A minibinder against the immunity protein Imm1

The starting design is a 70-residue helical minibinder that rests its second and third helices on the strands and neighbouring loops of Imm1, an immunity protein from Actinosynnema. All structures and outcomes described here are computed predictions, not laboratory measurements.

Target sequence: MVTRLRISHQRGKPILAASVAELDAAIDLISGDSARQECPSMVEITIEEDPYGHAYIDAGIGVEQGFVHLNGPDTYRTTVGDPNAAGTVLYDCCGNGEDVPAREEVPLATVHAVLAAFLAHDGLIPDDHPDLHLSPTG

Starting binder: SRERRELLATARALKEFFERENLPQYKGKVENAEEMIEIYSGDGGDDEDELKSYQRTLKRFSRTAAIRAQ

Folding the sequences together gives this model.
């Protein structure tokens, strides 16, 4: 059985990705939209077969940077770029502004890698993934 | 149900918080919270998938509120 990711971007039809190539194409599409917007897009990513029962991701997908929030049943992990960065960055989640700690922003290539790991592990990214760190806000 | 009551309580608290912040980027959050309050205060809102979706939305709003309160 091949896992498919379901990516909820804007209020349109979700994007489905069953391979790294399809996932990378979806990220590029969203990044292109972010380039045309006042602030970059934030999307929700789930496992298509059970979108409400598994871990899910909220991902920021900007032009050069983004972030990942991995929401598990008992854990909350985020990307960390500069751990000393202060303040927040505004992302657009379906018309709602979301304040994201600036320290969570990473190069977009890191977002690609984390999302590829989400697909490869059927939503169960190992605890020791180098780009994800436990966060107290759970 | 318990989930319903918890959603209502959270939506009301977050609506109040974002109204006090009074920032343009939070207007959509206030509107979404109002929609949830209307749906779940009455006899409506029996769609389990919709309930789960709103719970995730409120979790995201709660994180923003926590960041702002610091």
């Amino acid at each position: 059985m091949v896992t498919r990711l379901r990516i909820s971007h804007q209020r349109g039809k979700p994007i489905l990705a069953a391979s790294v190539a399809e996932l990378d194409a979806a990220i590029d599409l969203i990044s292109g939209d972010s380039a045309r917007q006042e602030c970059p897009s934030m999307v929700e990513i789930t496992i298509e077969e059970d979108p409400y029962g598994h871990a899910y991701i909220d991902a920021g997908i900007g032009v050069e940077q983004g972030f990942v929030h991995l929401n598990g049943p008992d854990t909350y992990r985020t990307t960390v770029g500069d751990p000393n960065a202060a303040g927040t960055v505004l992302y657009d989640c379906c018309g709602n502004g979301e304040d994201v700690p600036a320290r969570e922003e990473v190069p977009l290539a890191t977002v690609h890698a984390v999302l590829a790991a989400f697909l490869a592990h059927d939503g169960l990214i190992p605890d020791d993934h180098p780009d994800l760190h436990l966060s107290p806000t759970g | 149900s318990r989930e319903r009551r918890e959603l209502l309580a959270t939506a009301r608290a977050l609506k109040e918080f974002f109204e006090r912040e009074n920032l343009p980027q939070y207007k959509g959050k206030v509107e979404n919270a109002e929609e949830m309050i209307e749906i779940y205060s009455g006899d409506g809102g029996d769609d389990e998938d919709e309930l789960k979706s709103y719970q995730r939305t409120l979790k995201r709003f709660s994180r923003t509120a926590a960041i702002r309160a610091q």

From helix 3, the binder's Arg56 and Arg60 pair with the target's Glu44 and Glu98 respectively, while Arg63 reaches the target's Asn71 and Tyr76. Helix 2 brings Tyr26 and Lys29 against the target strand running from Asn96 to Asp99. Each variant mutates the baseline, meaning the best binder so far.

The first mutation is arginine 63 to tryptophan. The arginine hydrogen-bonds to the target's Asn71 and lies against Tyr76. Compared with the baseline, the variant's predicted binding is far worse. No reliable bound arrangement emerges, but a rigid ring may be a poor substitute for a flexible, charged hydrogen-bond donor.

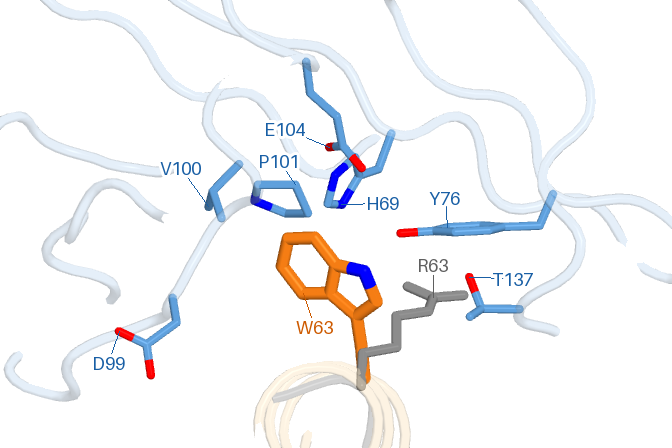
Arginine 63 (gray) to tryptophan (orange), with target residues including His69, Tyr76 and Pro101 in blue. In every panel, a dashed line is a polar contact in that particular model; the text counts only contacts that most of the models share.

Lysine 29 to leucine replaces a residue that forms a salt bridge with the target's Glu98 and hydrogen-bonds to the Gly97 backbone. When it is introduced, modelled binding is essentially unchanged. Leucine keeps a bond from its own backbone to the target's Asn96 and nestles against Asn96 and Gly97, while the binder's Gln25 gains a backbone bond to Gly97. These gains may offset the losses. Lysine stays.

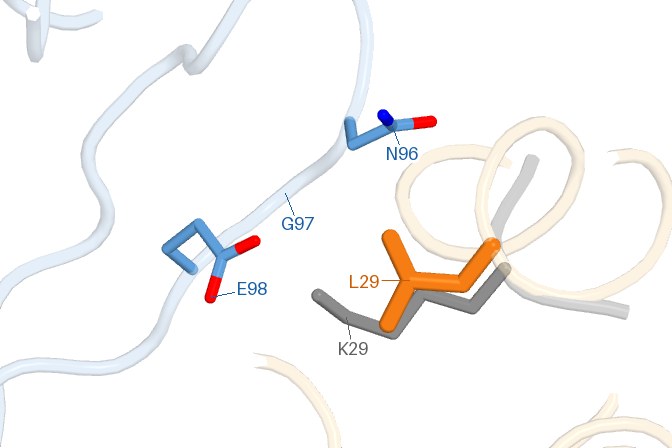
Lysine 29 to leucine, beside the target's Asn96, Gly97 and Glu98.

Arginine 60 to glycine removes a side chain that lies across the target's Met42 and Cys93 and pairs with Glu98. After this mutation, predicted affinity is much lower. The binder has no dependable placement, probably because glycine supplies neither packing nor charge and tends to destabilize helices.

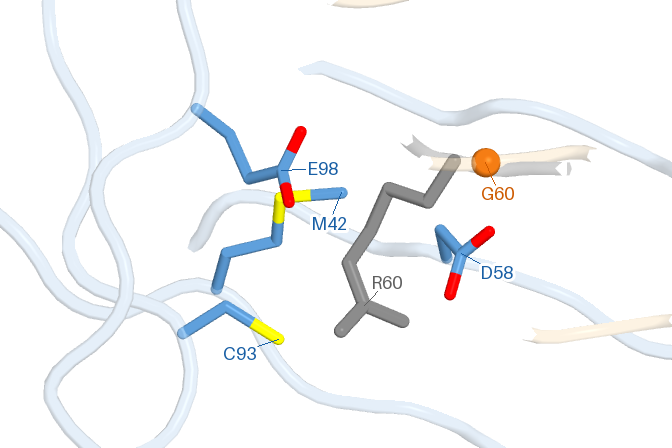
Arginine 60 to glycine, with the target's Met42, Asp58, Cys93 and Glu98.

Aspartate 49 to tyrosine changes a helix 3 residue touching Tyr52 in a target loop. The variant shows improved computed binding and becomes the baseline. The new ring rests on the target's Pro51, plausibly a better partner for an aromatic than for a carboxylate. Nearby shifts may also matter: the binder's Glu48 now meets Tyr52 and Arg60 gains a salt bridge to the target's Glu44, although Arg56 loses contacts with the loop.

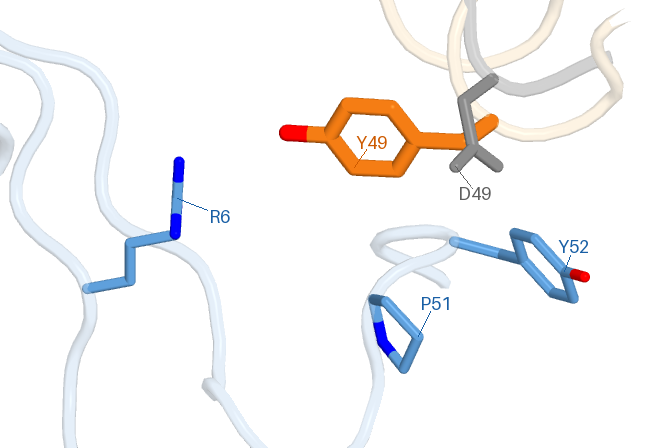
Aspartate 49 to tyrosine, with the target's Arg6, Pro51 and Tyr52.

The binder is next altered by alanine 66 to valine, at a helix 3 position with no lasting target contact. Its predicted grip stays about as it was. Valine does not engage the target either, which likely explains the result, and alanine is kept.

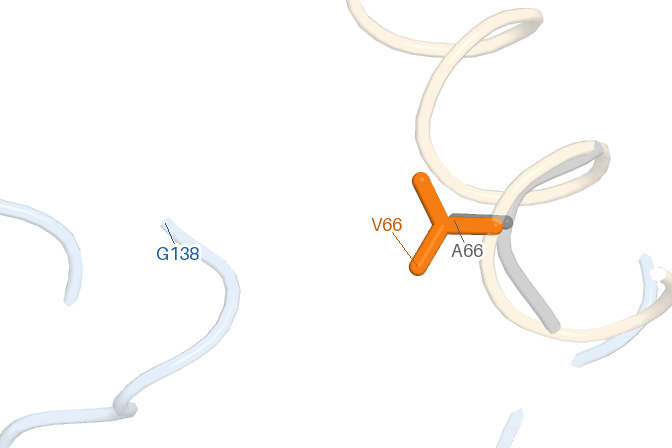
Alanine 66 to valine, near the target's Gly138.

Arginine 63 to phenylalanine again replaces the partner of the target's Asn71 and Tyr76. Built into the baseline, it greatly loosens modelled binding. The ring contacts the target's His69, Tyr76, Pro101 and Thr137, and the binder's Lys59 picks up a bond to Asn71. Since both aromatics fare badly, arginine's charge or hydrogen bonding seems to matter more than added packing.

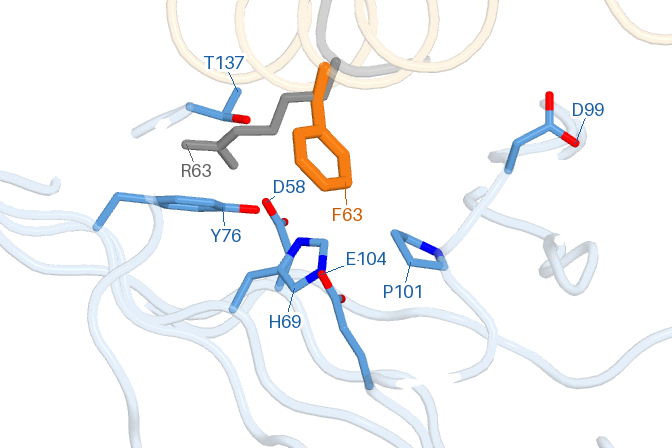
Arginine 63 to phenylalanine, among target residues including His69, Tyr76, Pro101 and Thr137.

Isoleucine 67 to valine trims a helix 3 side chain lying on the target's Asp99 and Pro101. Set against the baseline, its binding is predicted to be better, and valine is carried forward with Tyr49. It keeps Pro101 and touches the target's Thr88 in place of Asp99, suggesting that the smaller nonpolar group fits this patch more comfortably.

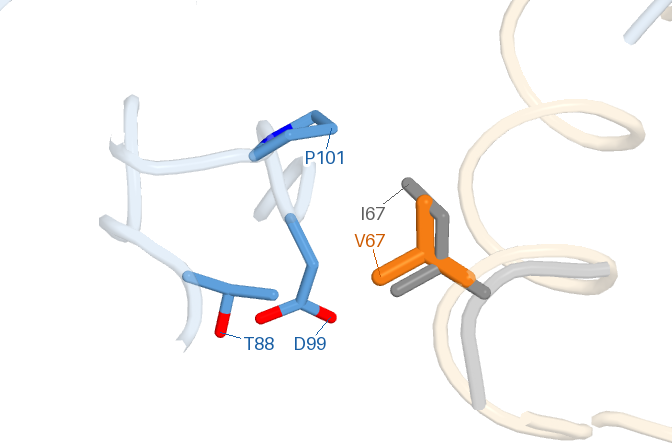
Isoleucine 67 to valine, with the target's Thr88, Asp99 and Pro101.

Glutamate 35 to isoleucine affects a helix 2 residue that makes no persistent contact with Imm1. With this mutation in place, computed binding is weakened, so glutamate stays. Isoleucine makes no such contact either, and the interface offers no explanation.

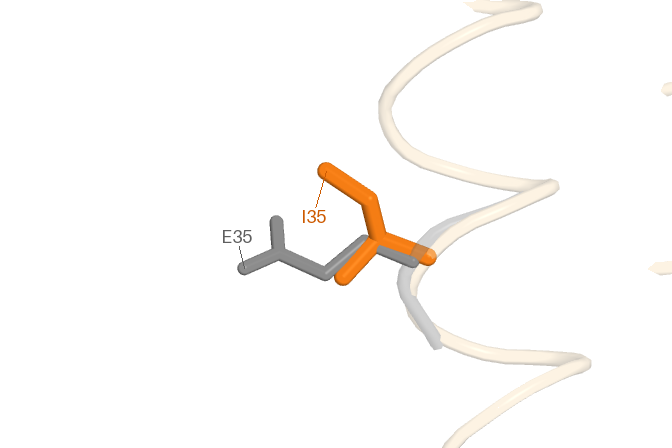
Glutamate 35 to isoleucine, with no target residue close enough to draw.

Arginine 60 to proline replaces a residue that now bridges the target's Glu44, Asp58 and Glu98 while covering Met42 and Cys93. Afterwards, the expected affinity is far lower. No convincing complex is found. As with glycine, charge and reach are gone, and proline may also distort helix 3.

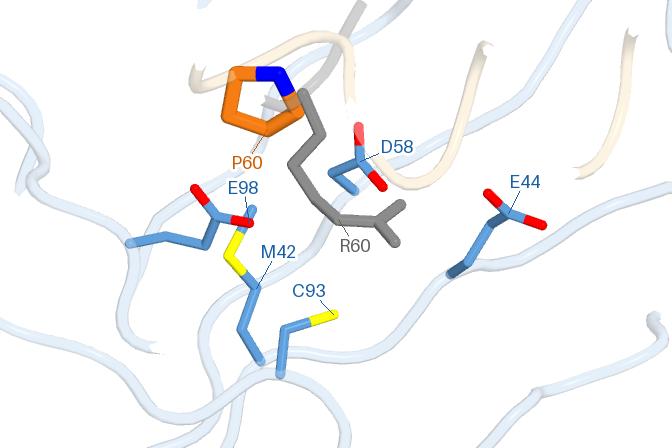
Arginine 60 to proline, laid onto the earlier design's pose, with the target's Met42, Glu44, Asp58, Cys93 and Glu98.

Threonine 64 to methionine lengthens a helix 3 residue that hydrogen-bonds to the target's Glu98 and the backbone of Asp99. This variant shows sharply reduced predicted binding. Methionine touches both residues but bonds to neither, and the binder's Arg60 loses its salt bridges to Glu44 and Asp58. The likely cost is a missing hydroxyl, together with bulk that disturbs the neighbouring network.

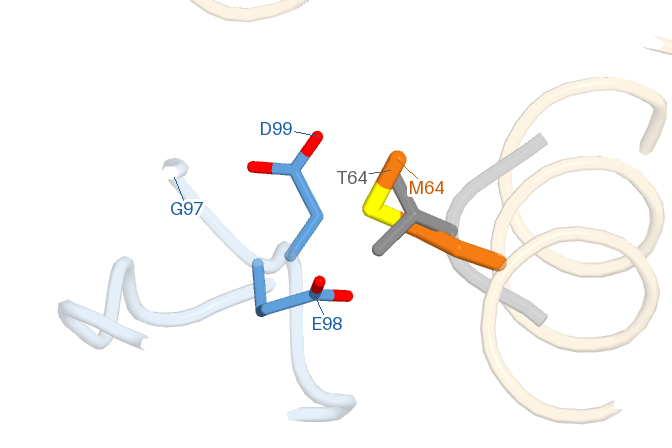
Threonine 64 to methionine, beside the target's Gly97, Glu98 and Asp99.

Tyrosine 26 to isoleucine alters the binder where it hydrogen-bonds to the target's Asp99. Its modelled grip is greatly loosened. The bound position becomes uncertain, perhaps because the shorter, nonpolar side chain cannot supply that bond.

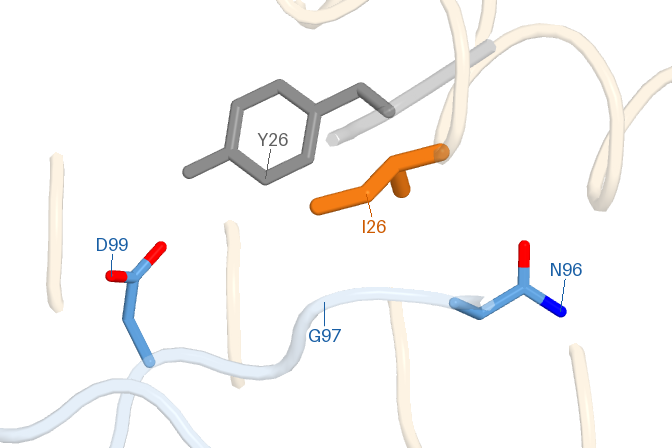
Tyrosine 26 to isoleucine, laid onto the earlier design's pose, with the target's Asn96, Gly97 and Asp99.

Lysine 29 to histidine returns to the residue that bonds with the target's Asn96 and Gly97 and pairs with Glu98. Engineered into the baseline, the mutation tightens predicted binding and is kept alongside Tyr49 and Val67. Histidine lies against Asn96 and Gly97 and hydrogen-bonds to Glu98 and the Gly97 backbone. It appears to combine leucine's packing with polar contacts like lysine's, without needing a salt bridge.

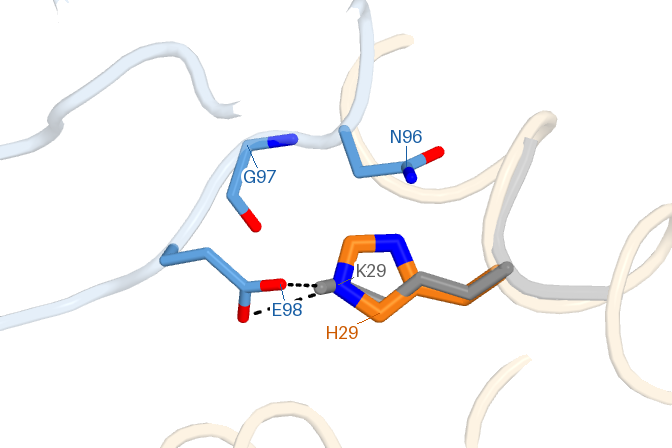
Lysine 29 to histidine, beside the target's Asn96, Gly97 and Glu98.

Arginine 68 to isoleucine changes a residue near the end of helix 3 that leans on the target's Asp99. Its computed binding is about equivalent to the baseline's, and arginine remains. Isoleucine only grazes Asp99, so that contact probably contributes little.

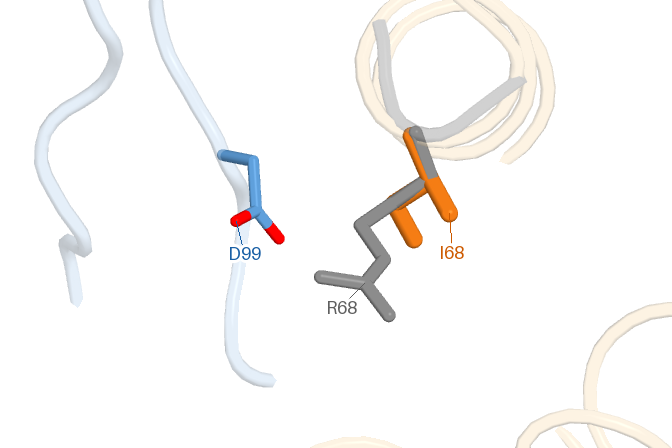
Arginine 68 to isoleucine, near the target's Asp99.

Arginine 60 to tryptophan puts a large ring where arginine spans the target's Met42, Cys93 and the surrounding carboxylates. When it is introduced, modelled binding is severely weakened. Again no trustworthy arrangement emerges. With glycine, proline and tryptophan all faring badly, the site seems to need a positive charge on a long, slender side chain.

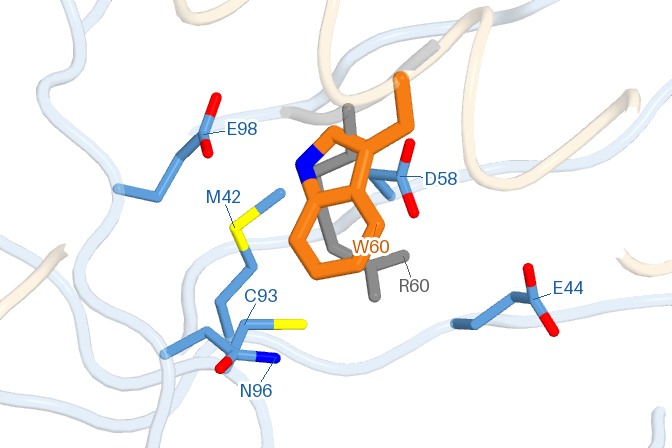
Arginine 60 to tryptophan, among target residues including Met42, Glu44, Asp58, Cys93 and Glu98.

Arginine 56 to glutamine neutralizes a residue that forms a salt bridge with the target's Glu44, rests on Tyr56 and bonds to the Tyr52 backbone. After the change, predicted affinity is lower. Glutamine hydrogen-bonds to Glu44 and touches both target tyrosines, but the binder's Tyr49 leaves Pro51 and its Arg60 loses the bridge to Asp58. Arginine's charge and length may help hold helix 3 in place.

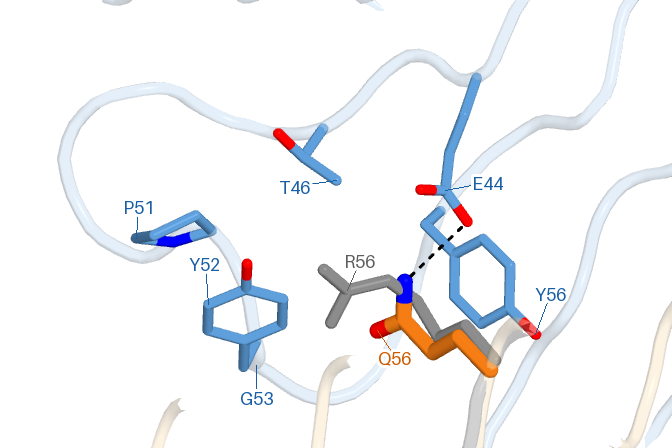
Arginine 56 to glutamine, with target residues including Glu44, Pro51, Tyr52 and Tyr56.

Tyrosine 26 to lysine puts a positive charge in place of the ring that bonds to the target's Asp99. The variant shows greatly reduced computed binding. Lysine finds no stable partner. Although the binder's Arg68 now pairs with Asp99, its Gln25 and His29 lose their bonds to the target's Gly97. Taken with isoleucine, this suggests that tyrosine's rigidly placed hydroxyl helps seat helix 2.

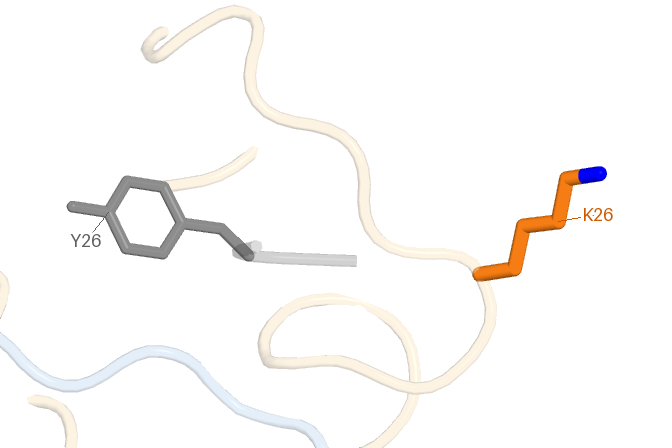
Tyrosine 26 to lysine, with the old binder laid onto the new pose and no target residue close enough to draw.

The best design overall combines aspartate 49 to tyrosine, isoleucine 67 to valine and lysine 29 to histidine. It is predicted to bind far better than the starting design, with a confidently modelled interface.

Final binder: SRERRELLATARALKEFFERENLPQYKGHVENAEEMIEIYSGDGGDDEYELKSYQRTLKRFSRTAAVRAQ

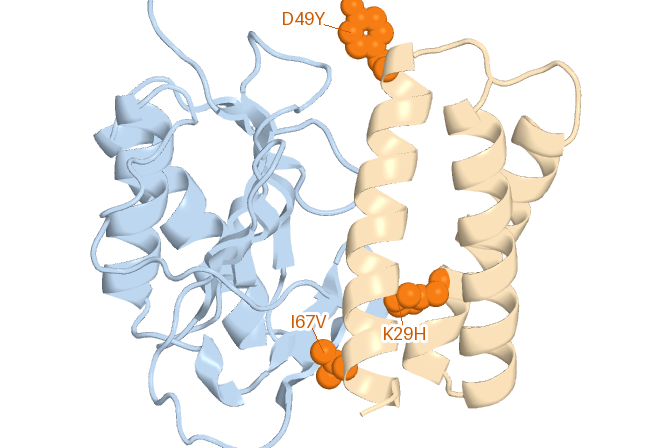
The whole final complex, with the target pale blue, the binder pale orange, and its changed side chains, His29, Tyr49 and Val67, as orange spheres.

The predictions favor a binder whose helix 3 presents arginines: Arg60 over the target's Met42 and Cys93 and into Glu44, Asp58 and Glu98, Arg56 toward Glu44, and Arg63 toward Asn71 and Tyr76. Along the target strand from Asn96 to Asp99, they favor well-placed hydrogen bonds, from a small hydroxyl at binder position 64, tyrosine at 26 and histidine at 29. At the edges, they prefer a tyrosine at 49 against the target's Pro51 and a compact nonpolar residue at 67 against Thr88 and Pro101.

Binder positions 66 and 68 tolerate the substitutions tried, whereas Glu35 is better kept despite its lack of contacts. Above all, the predictions argue against trading the central arginines for aromatic bulk, putting glycine or proline at 60, or giving up the hydroxyls of Tyr26 and Thr64.